The target was a signal-transduction protein from Nitrososphaerota, possibly a single domain of it: MRVGEIMLRVNNVVDAGITVREAAILMDRLDTGYLLVKSEDKLVGIFTERDAVRRVLATGLDHTRTKVADVMSFPVIGVSPDTSVEDAVVLMAMHGFRRLPVVSKEGRLEGVVTITEAARALASMQKTVEELFQHLLRVVKTDEETKKPMYD

The starting binder was a nanobody: QVQLQESGGGLVQAGDSLRLSCAASGRSLSNHAMGWFRQAPGKEREFVAASFTETYYADSVKGRFTISRNNAKNTVYLQMNSLKPEDTAVYYCVAFKPGPGTNPRYPEDIDYWGQGTQVTVSS

A model of the two together, with the target as the first chain:
């Protein structure tokens, strides 16, 4: 199963040239703690509430004049739509991320895969394999039980 | 343990070009961004460029400098064109893990630093 099959489309995307104030207003309006930041149709960074606290509020920068591009987190760690769900989960676990942007080869943002969606996909796959395995066990047990001395 | 070794620095005239190289040793940095900082005399260290899946540049060098990377060799390059006297600095190779909360403009977010190579641009 591939990340592109389970990723979510998102609307919390902004241009790198907006101000921190504009970003904060949008985060509040969308009830989200992060924004994906684009420049020239490519994903270039992530701006988080933590970035706003650490790099704007705590440092005394003017949030009405500071651009998101100046204080955002970058580079972005992301995956392609063709990345396996298993590999995406490993990457999230390795870095402690709860989500990963999904990015085309050209750098366009395609969506976001979350740990929740990835976990659901993996659980569903495991359940399907377990169900198939139990079916195979019933067939094998039936064959073993009917392999008593030959009947005719 | 990671070690970063720069090469290619030197003395040049304004308008000239230089190419810096940085080789990493010790272990693979495939999960790391690599890049460059510089420090001019009497000034703070400043971000120059970084390469991961995309490239990033300081405004002062955009259009003049090009970063490139050979992941198989754990090597990053900085092609510096149209050099100006203001580009005179010690150039440090850097490596860091990207992700939320990391901004390479902040030296405290850098995981590994090279020893630096001097670039001097005379007018």
């Amino acid at each position: 199963m591939r990340v592109g099959e389970i990723m979510l489309r998102v609307n919390n995307v902004v241009d790198a040239g907006i101000t921190v104030r504009e970003a904060a207003i949008l985060m509040d309006r969308l009830d989200t703690g992060y924004l994906l930041v684009k420049s020239e149709d490519k994903l270039v960074g992530i701006f988080t509430e933590r970035d706003a606290v650490r790099r704007v509020l705590a440092t005394g920068l003017d949030h009405t004049r500071t651009k998101v591009a100046d204080v955002m987190s970058f580079p972005v760690i992301g995956v392609s739509p063709d990345t396996s769900v298993e590999d995406a989960v490993v990457l999230m676990a390795m870095h402690g991320f709860r989500r990963l942007p999904v990015v085309s080869k050209e750098g366009r943002l395609e969506g976001v895969v979350t740990i929740t969606e990835a976990a659901r996909a993996l659980a569903s796959m495991q359940k399907t394999v377990e169900e198939l395995f139990q079916h195979l066990l019933r067939v094998v047990k039936t064959d073993e039980e009917t392999k008593k001395p030959m009947y005719d | 343990q990671v070690q970063l070794q720069e090469s290619g620095g030197g003395l040049v005239q304004a308008g000239d070009s230089l190419r810096l190289s940085c080789a990493a040793s010790g272990r693979s940095l495939s999960n790391h961004a690599m890049g460059w900082f510089r420090q001019a005399p009497g000034k703070e260290r400043e971000f120059v460029a970084a390469s991961f899946t995309e490239t990033y540049y300081a405004d002062s060098v955009k259009g003049r400098f090009t970063i490139s990377r050979n992941n198989a060799k754990n090597t990053v390059y900085l092609q510096m064109n149209s050099l100006k006297p203001e580009d005179t600095a010690v150039y440090y190779c850097v490596a860091f893990k990207p992700g939320p909360g990391t901004n390479p403009r902040y030296p405290e977010d850098i995981d590994y630093w090279g020893q630096g190579t001097q670039v001097t641009v005379s007018s």

The site on the target included a basic helical patch (Arg50, Arg54, Arg55), a loop running from Met72 through Phe74 and Pro75 to Ile77, and a stretch from Met94 to Phe97. The nanobody reached it mainly through CDR3, with help from CDR2 and the framework. Residues are numbered sequentially along each chain, not by an antibody scheme.

All structures and binding outcomes here were computed, not measured. Each candidate was built from the working design, the best so far, and compared with it.

## Candidate 1: R105P

R105P, in CDR3, lowered predicted affinity. Binder Arg105 had hydrogen-bonded to the backbone of target Ala69 and packed against target Phe74. Proline cannot donate that bond and restricts the loop, but the candidate had no reliable pose to confirm either explanation.

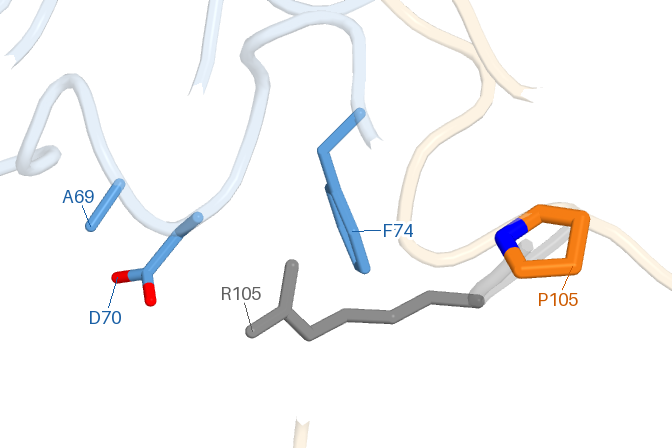
R105P laid onto the earlier pose near target Ala69 and Phe74, with the old side chain gray, the new one orange and target residues blue. Only one of the repeated predictions is pictured each time, with dashes for its possible hydrogen bonds; the text counts only contacts that most of the models share.

## Candidate 2: E54D and P104K

E54D and P104K appeared to leave predicted affinity far lower. Binder Glu54, in CDR2, had only grazed the target, whereas Pro104, in CDR3, had rested on target Phe74. Losing that rigid ring was the likelier cause, though the paired mutations and uncertain pose left this open.

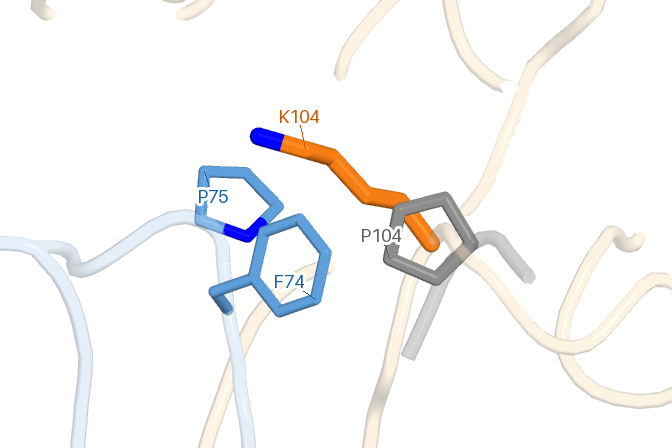
P104K beside target Phe74 and Pro75.

## Candidate 3: Y56F and G101E

Swapped into the working design, Y56F and G101E impaired modelled binding. In CDR2, Phe56 kept the tyrosine's packing on target Val44, Phe74 and Pro75. In CDR3, Glu101 gained a salt bridge to target Arg50, while the backbone bond to target Ser73 passed to binder Pro100. These contacts did not explain the decline.

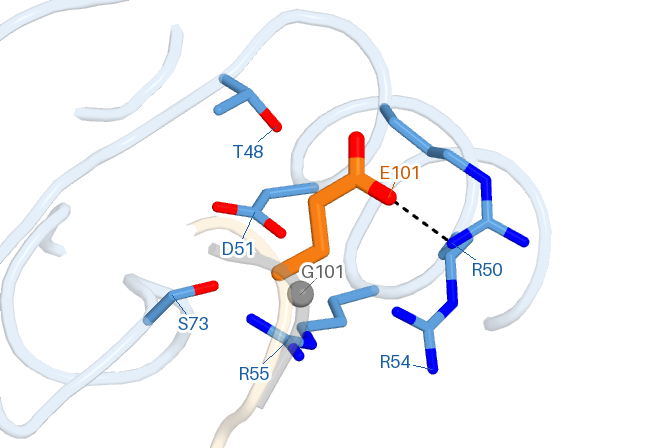
G101E among target Arg50, Arg54, Arg55 and Ser73.

## Candidate 4: K97L and G101T

The candidate with K97L and G101T, both in CDR3, had higher predicted affinity and became the working design. Leu97 packed on target His95, which lysine had only brushed. Thr101 kept glycine's backbone bonds to target Arg54, Arg55 and Ser73, adding packing on Arg50 and a side-chain bond to Arg54. Binder Asn31, Pro98 and Pro100 also gained contacts along target Met94 to Gly96. Either mutation, or both, could have supplied the benefit.

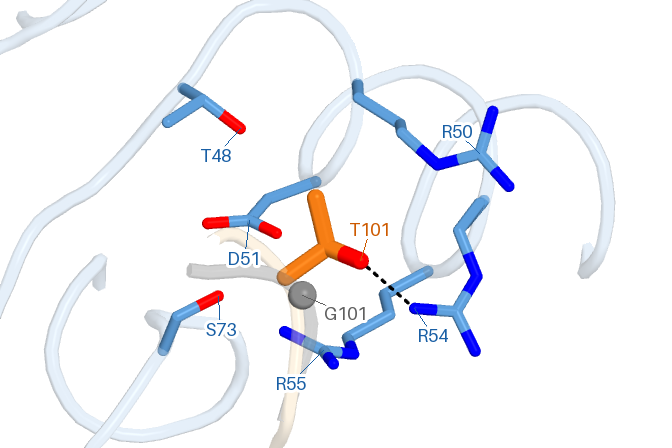
G101T among target Arg50, Arg54, Arg55 and Ser73.

## Candidate 5: S28N and R105F

S28N with R105F looked like a large step backward in predicted binding, and gave no dependable pose. Binder Ser28, in CDR1, had made no lasting contact, so suspicion fell on the loss of Arg105 and its bond to target Ala69.

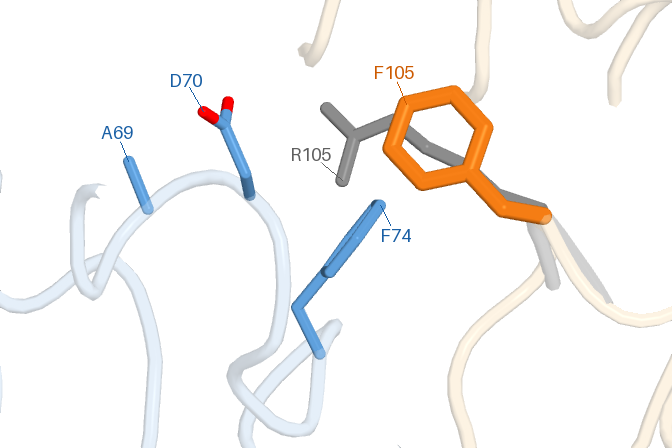
R105F near target Ala69, Asp70 and Phe74.

## Candidate 6: Y106D

Y106D, in CDR3, sharply lowered predicted affinity. Binder Tyr106 had packed against target Arg55. Aspartate offered a complementary charge, yet no convincing pose emerged, suggesting that the broad aromatic face served this arginine better.

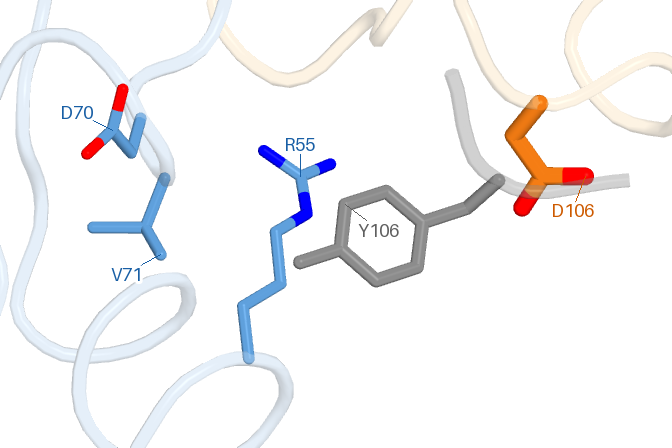
Y106D near target Arg55, Asp70 and Val71.

## Candidate 7: T101H and N103E

T101H and N103E, both in CDR3, seemed to leave modelled affinity much lower. His101 lost threonine's bonds to target Arg54 and Ser73. Glu103 still touched target Arg55, but gave up asparagine's packing on Phe74 and bond to the Met72 backbone. Binder Asp109 also lost a salt bridge to target Arg54. The larger side chains probably disturbed a closely fitted polar network.

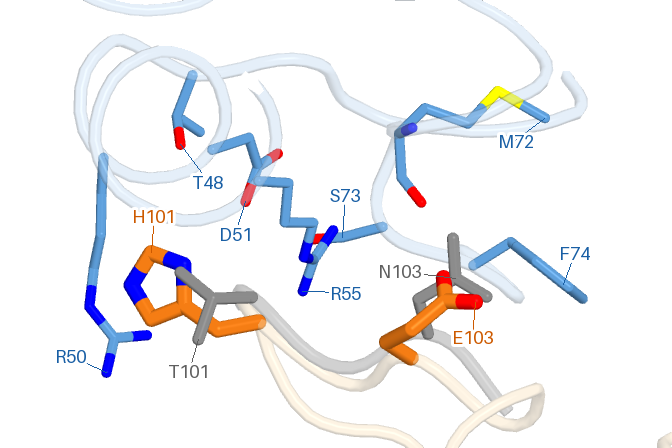
T101H and N103E near target Arg50, Arg55, Met72 and Phe74.

## Candidate 8: T53D

Introduced into CDR2, T53D weakened predicted binding. Threonine had grazed target Val76, and aspartate merely grazed Gly78. Elsewhere, binder Phe47 and Tyr56 gained contacts, while Asn31, Pro100 and Asp109 lost their contacts with target Met94, Gly96 and Arg54, respectively. The cost may have come from a shift in how the nanobody sat.

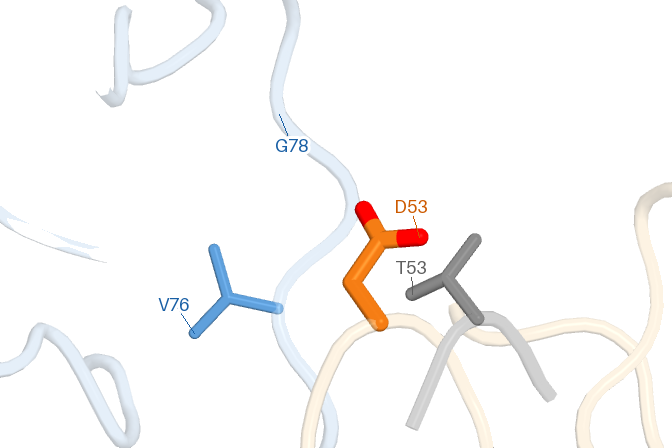
T53D near target Val76 and Gly78.

## Candidate 9: L29F and R105F

With L29F and R105F, predicted affinity was far below that of the working design. Binder position 29, in CDR1, made no stable contact with either side chain. Phe105 still packed on target Phe74, but the Ala69 bond disappeared, as did the backbone bond from binder Thr101 to target Arg54.

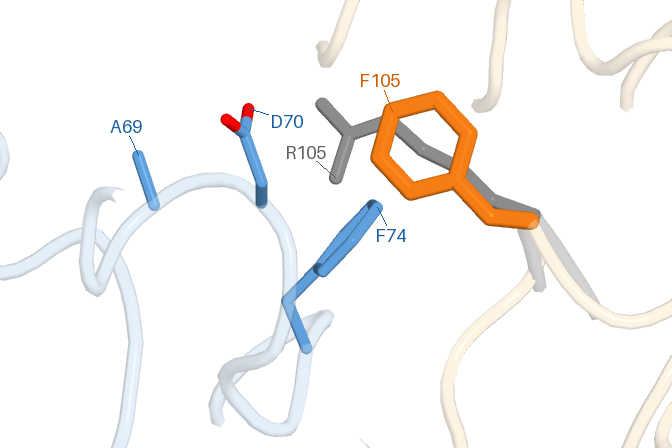
R105F beside target Ala69, Asp70 and Phe74.

## Candidate 10: R105F

R105F alone looked like a major setback in modelled binding, so it could account for both earlier pairs containing it. Packing on target Phe74 again survived without the Ala69 bond, and binder Thr101 and Asp109 each lost a link to target Arg54. Arginine's long, polar side chain apparently helped position the surrounding loop.

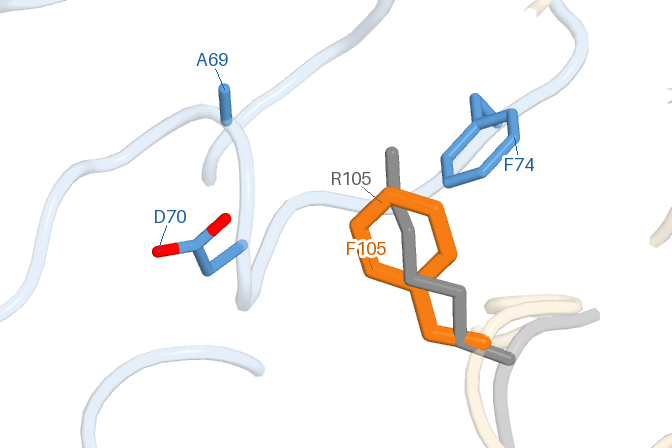
R105F on its own, near target Ala69 and Phe74.

## Candidate 11: T53M and N103W

T53M and N103W greatly reduced predicted affinity, leaving no trustworthy pose. Binder Thr53 had been peripheral, but Asn103 had fitted against target Arg55 and Phe74 while bonding to the Met72 backbone. Tryptophan was plausibly too bulky there, although methionine's share was unknown.

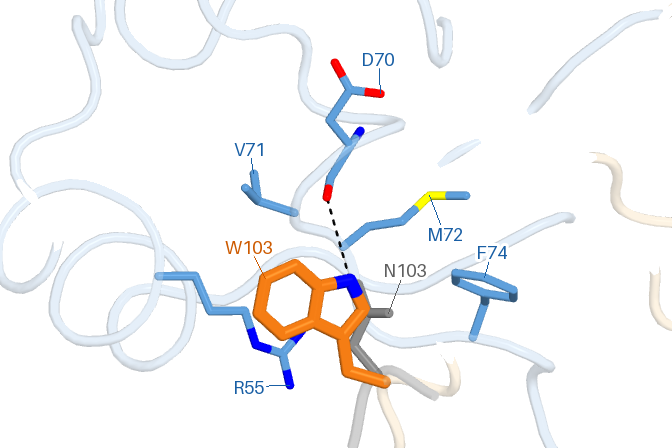
N103W near target Arg55, Met72 and Phe74.

## Candidate 12: T102S and Y106R

T102S and Y106R, both in CDR3, appeared to leave predicted affinity lower. Ser102 preserved threonine's backbone-to-backbone bond with target Phe74. Arg106 replaced tyrosine's packing with a positive charge close to target Arg55, making repulsion a reasonable explanation. Contacts also shifted elsewhere, with gains at target Val44 and Phe74 and losses at Arg54, Met94 and Gly96.

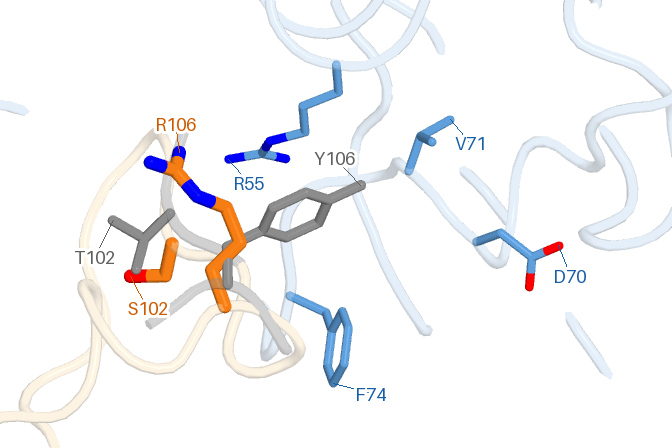
T102S and Y106R near target Arg55 and Phe74.

## Candidate 13: T102V

Placed in the working design, T102V severely impaired modelled binding, and the pose became uncertain. Binder Thr102 had bonded to target Phe74 through its backbone, which valine shares, so that contact did not explain the result. Threonine and serine both carry a hydroxyl, which perhaps supported the loop's shape.

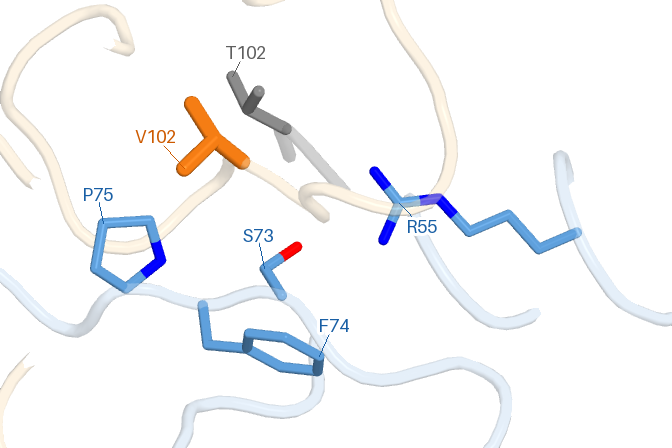
T102V near target Arg55, Ser73, Phe74 and Pro75.

## Candidate 14: T101P

The T101P candidate had far lower predicted affinity and no credible pose. Binder Thr101 had made backbone bonds to target Arg54, Arg55 and Ser73. Proline lacks a backbone NH and restricts backbone angles, so it probably could not sustain this arrangement.

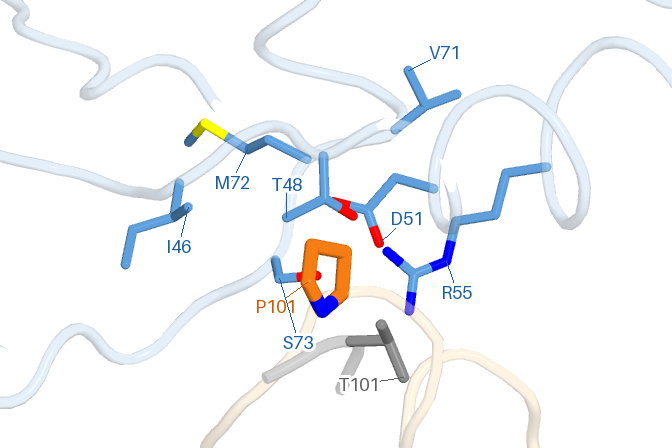
T101P laid onto the earlier pose near target Asp51, Arg55 and Ser73.

## Candidate 15: A33V

A33V, in CDR1, looked like a large improvement in predicted binding and was carried forward. Alanine had made no steady contact, whereas valine packed on target Pro75. Binder Tyr56, Phe96 and Pro98 stopped packing on that proline, suggesting that one well-placed hydrophobic side chain suited it better than the earlier arrangement.

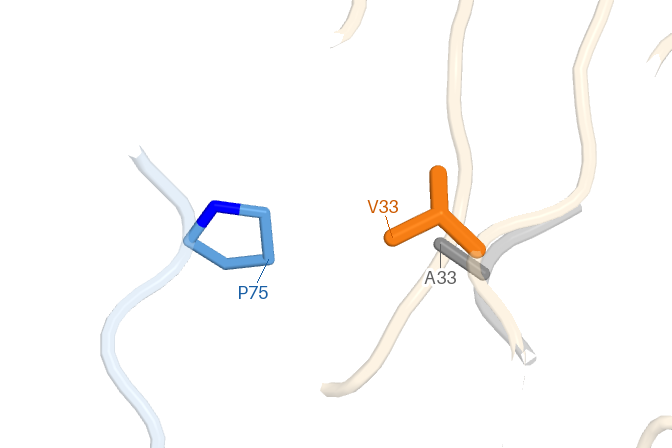
A33V beside target Pro75.

## Candidate 16: N31Y and L97P

N31Y and L97P lowered predicted affinity. In CDR1, Tyr31 packed on target Met94 as asparagine had. Pro97 lost leucine's contact with target His95, and binder Pro98 lost its backbone bond to that histidine, although it regained target Pro75. Loosening around His95 was the likelier cause.

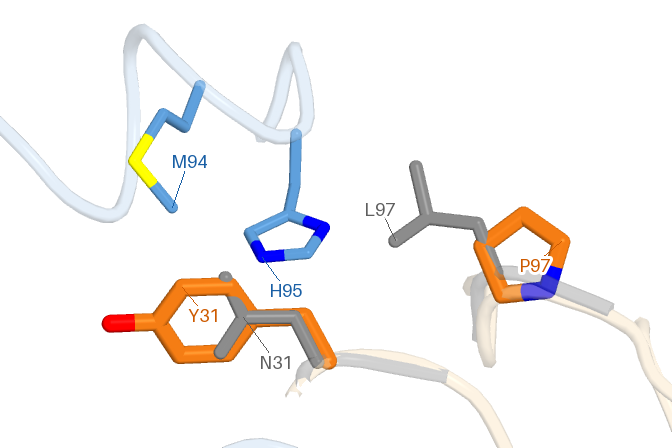
N31Y and L97P near target Met94 and His95.

## Candidate 17: N103R and Y106L

N103R and Y106L seemed to leave modelled affinity far lower, with no reliable pose. Binder Asn103 and Tyr106 had both packed on target Arg55. Arginine could have brought crowding and repulsion, while leucine removed the aromatic face.

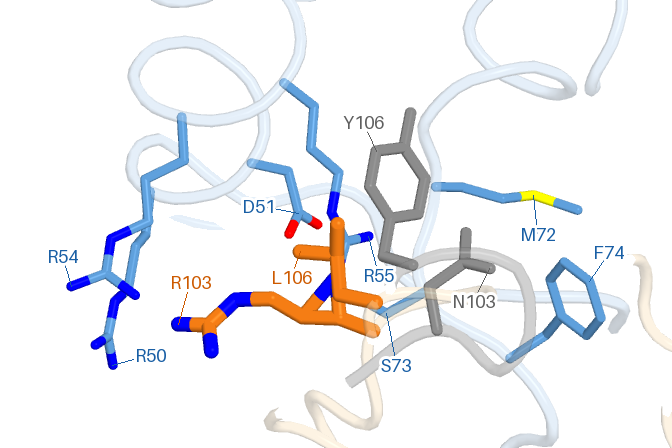
N103R and Y106L near target Arg55, Met72 and Phe74.

## Candidate 18: P104I and R105L

Swapped into CDR3, P104I and R105L strongly impaired predicted binding. Ile104 kept proline's packing on target Phe74, adding a backbone bond to it and contact with Pro75. Leu105 lost the packing on Phe74, by then arginine's only steady contact. The added contacts evidently did not compensate, consistent with the other replacements of binder Arg105.

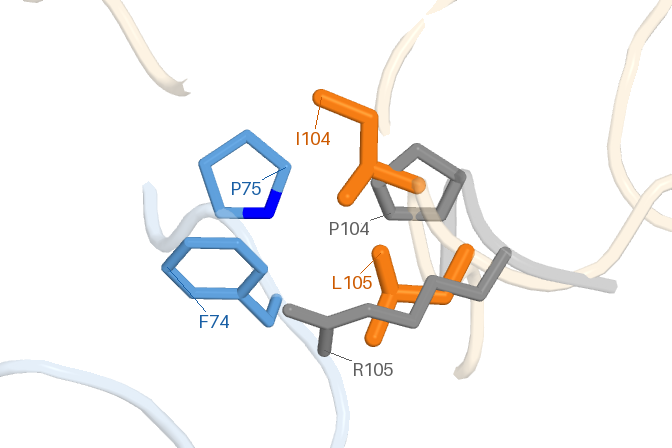
P104I and R105L near target Phe74 and Pro75.

## The final design

The best design was candidate 15, carrying A33V, K97L and G101T: QVQLQESGGGLVQAGDSLRLSCAASGRSLSNHVMGWFRQAPGKEREFVAASFTETYYADSVKGRFTISRNNAKNTVYLQMNSLKPEDTAVYYCVAFLPGPTTNPRYPEDIDYWGQGTQVTVSS

Its modelled interface was confident, and its predicted binding was far better than the starting nanobody's.

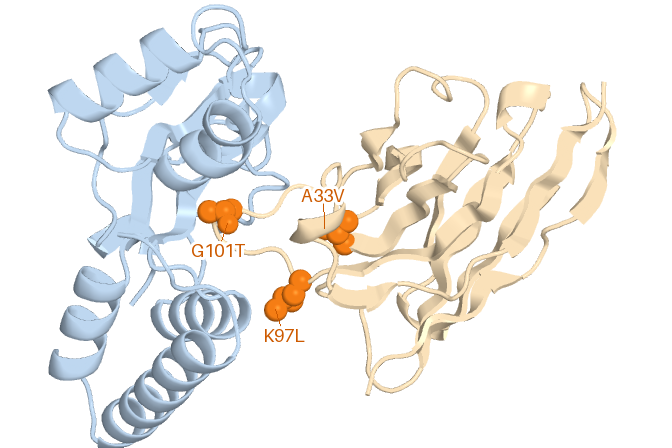
The final complex, with the target pale blue, the binder pale orange and the mutated side chains as orange spheres.

The predictions favored a CDR3 fitted closely around target Phe74 and the arginine patch. On the binder, this meant small, polar Thr101 and Thr102 making backbone bonds, compact Asn103 bonding to the target's Met72 backbone, Pro104 and Arg105 against target Phe74, and aromatic Tyr106 on target Arg55. Acidic binder residues completed the interface, with Asp109 pairing with target Arg54, Arg55 and Lys148, and Asp111 with Lys147, though neither was varied.

Beside this core, the predictions favored modest hydrophobic side chains. Binder Val33 on target Pro75 gave the only gain traced to a single mutation, while Leu97 on target His95 was favored together with Thr101.

The changes to avoid, by these predictions, were replacing binder Arg105, putting proline at 101, valine at 102, or aspartate at 53 or 106. On weaker evidence from paired mutations, so were bulky or charged residues at 101 and 103, proline at 97, and replacing Pro104. Adding acidic residues near the target's arginines never improved predicted binding, which suggested that fit and loop geometry mattered more than charge alone.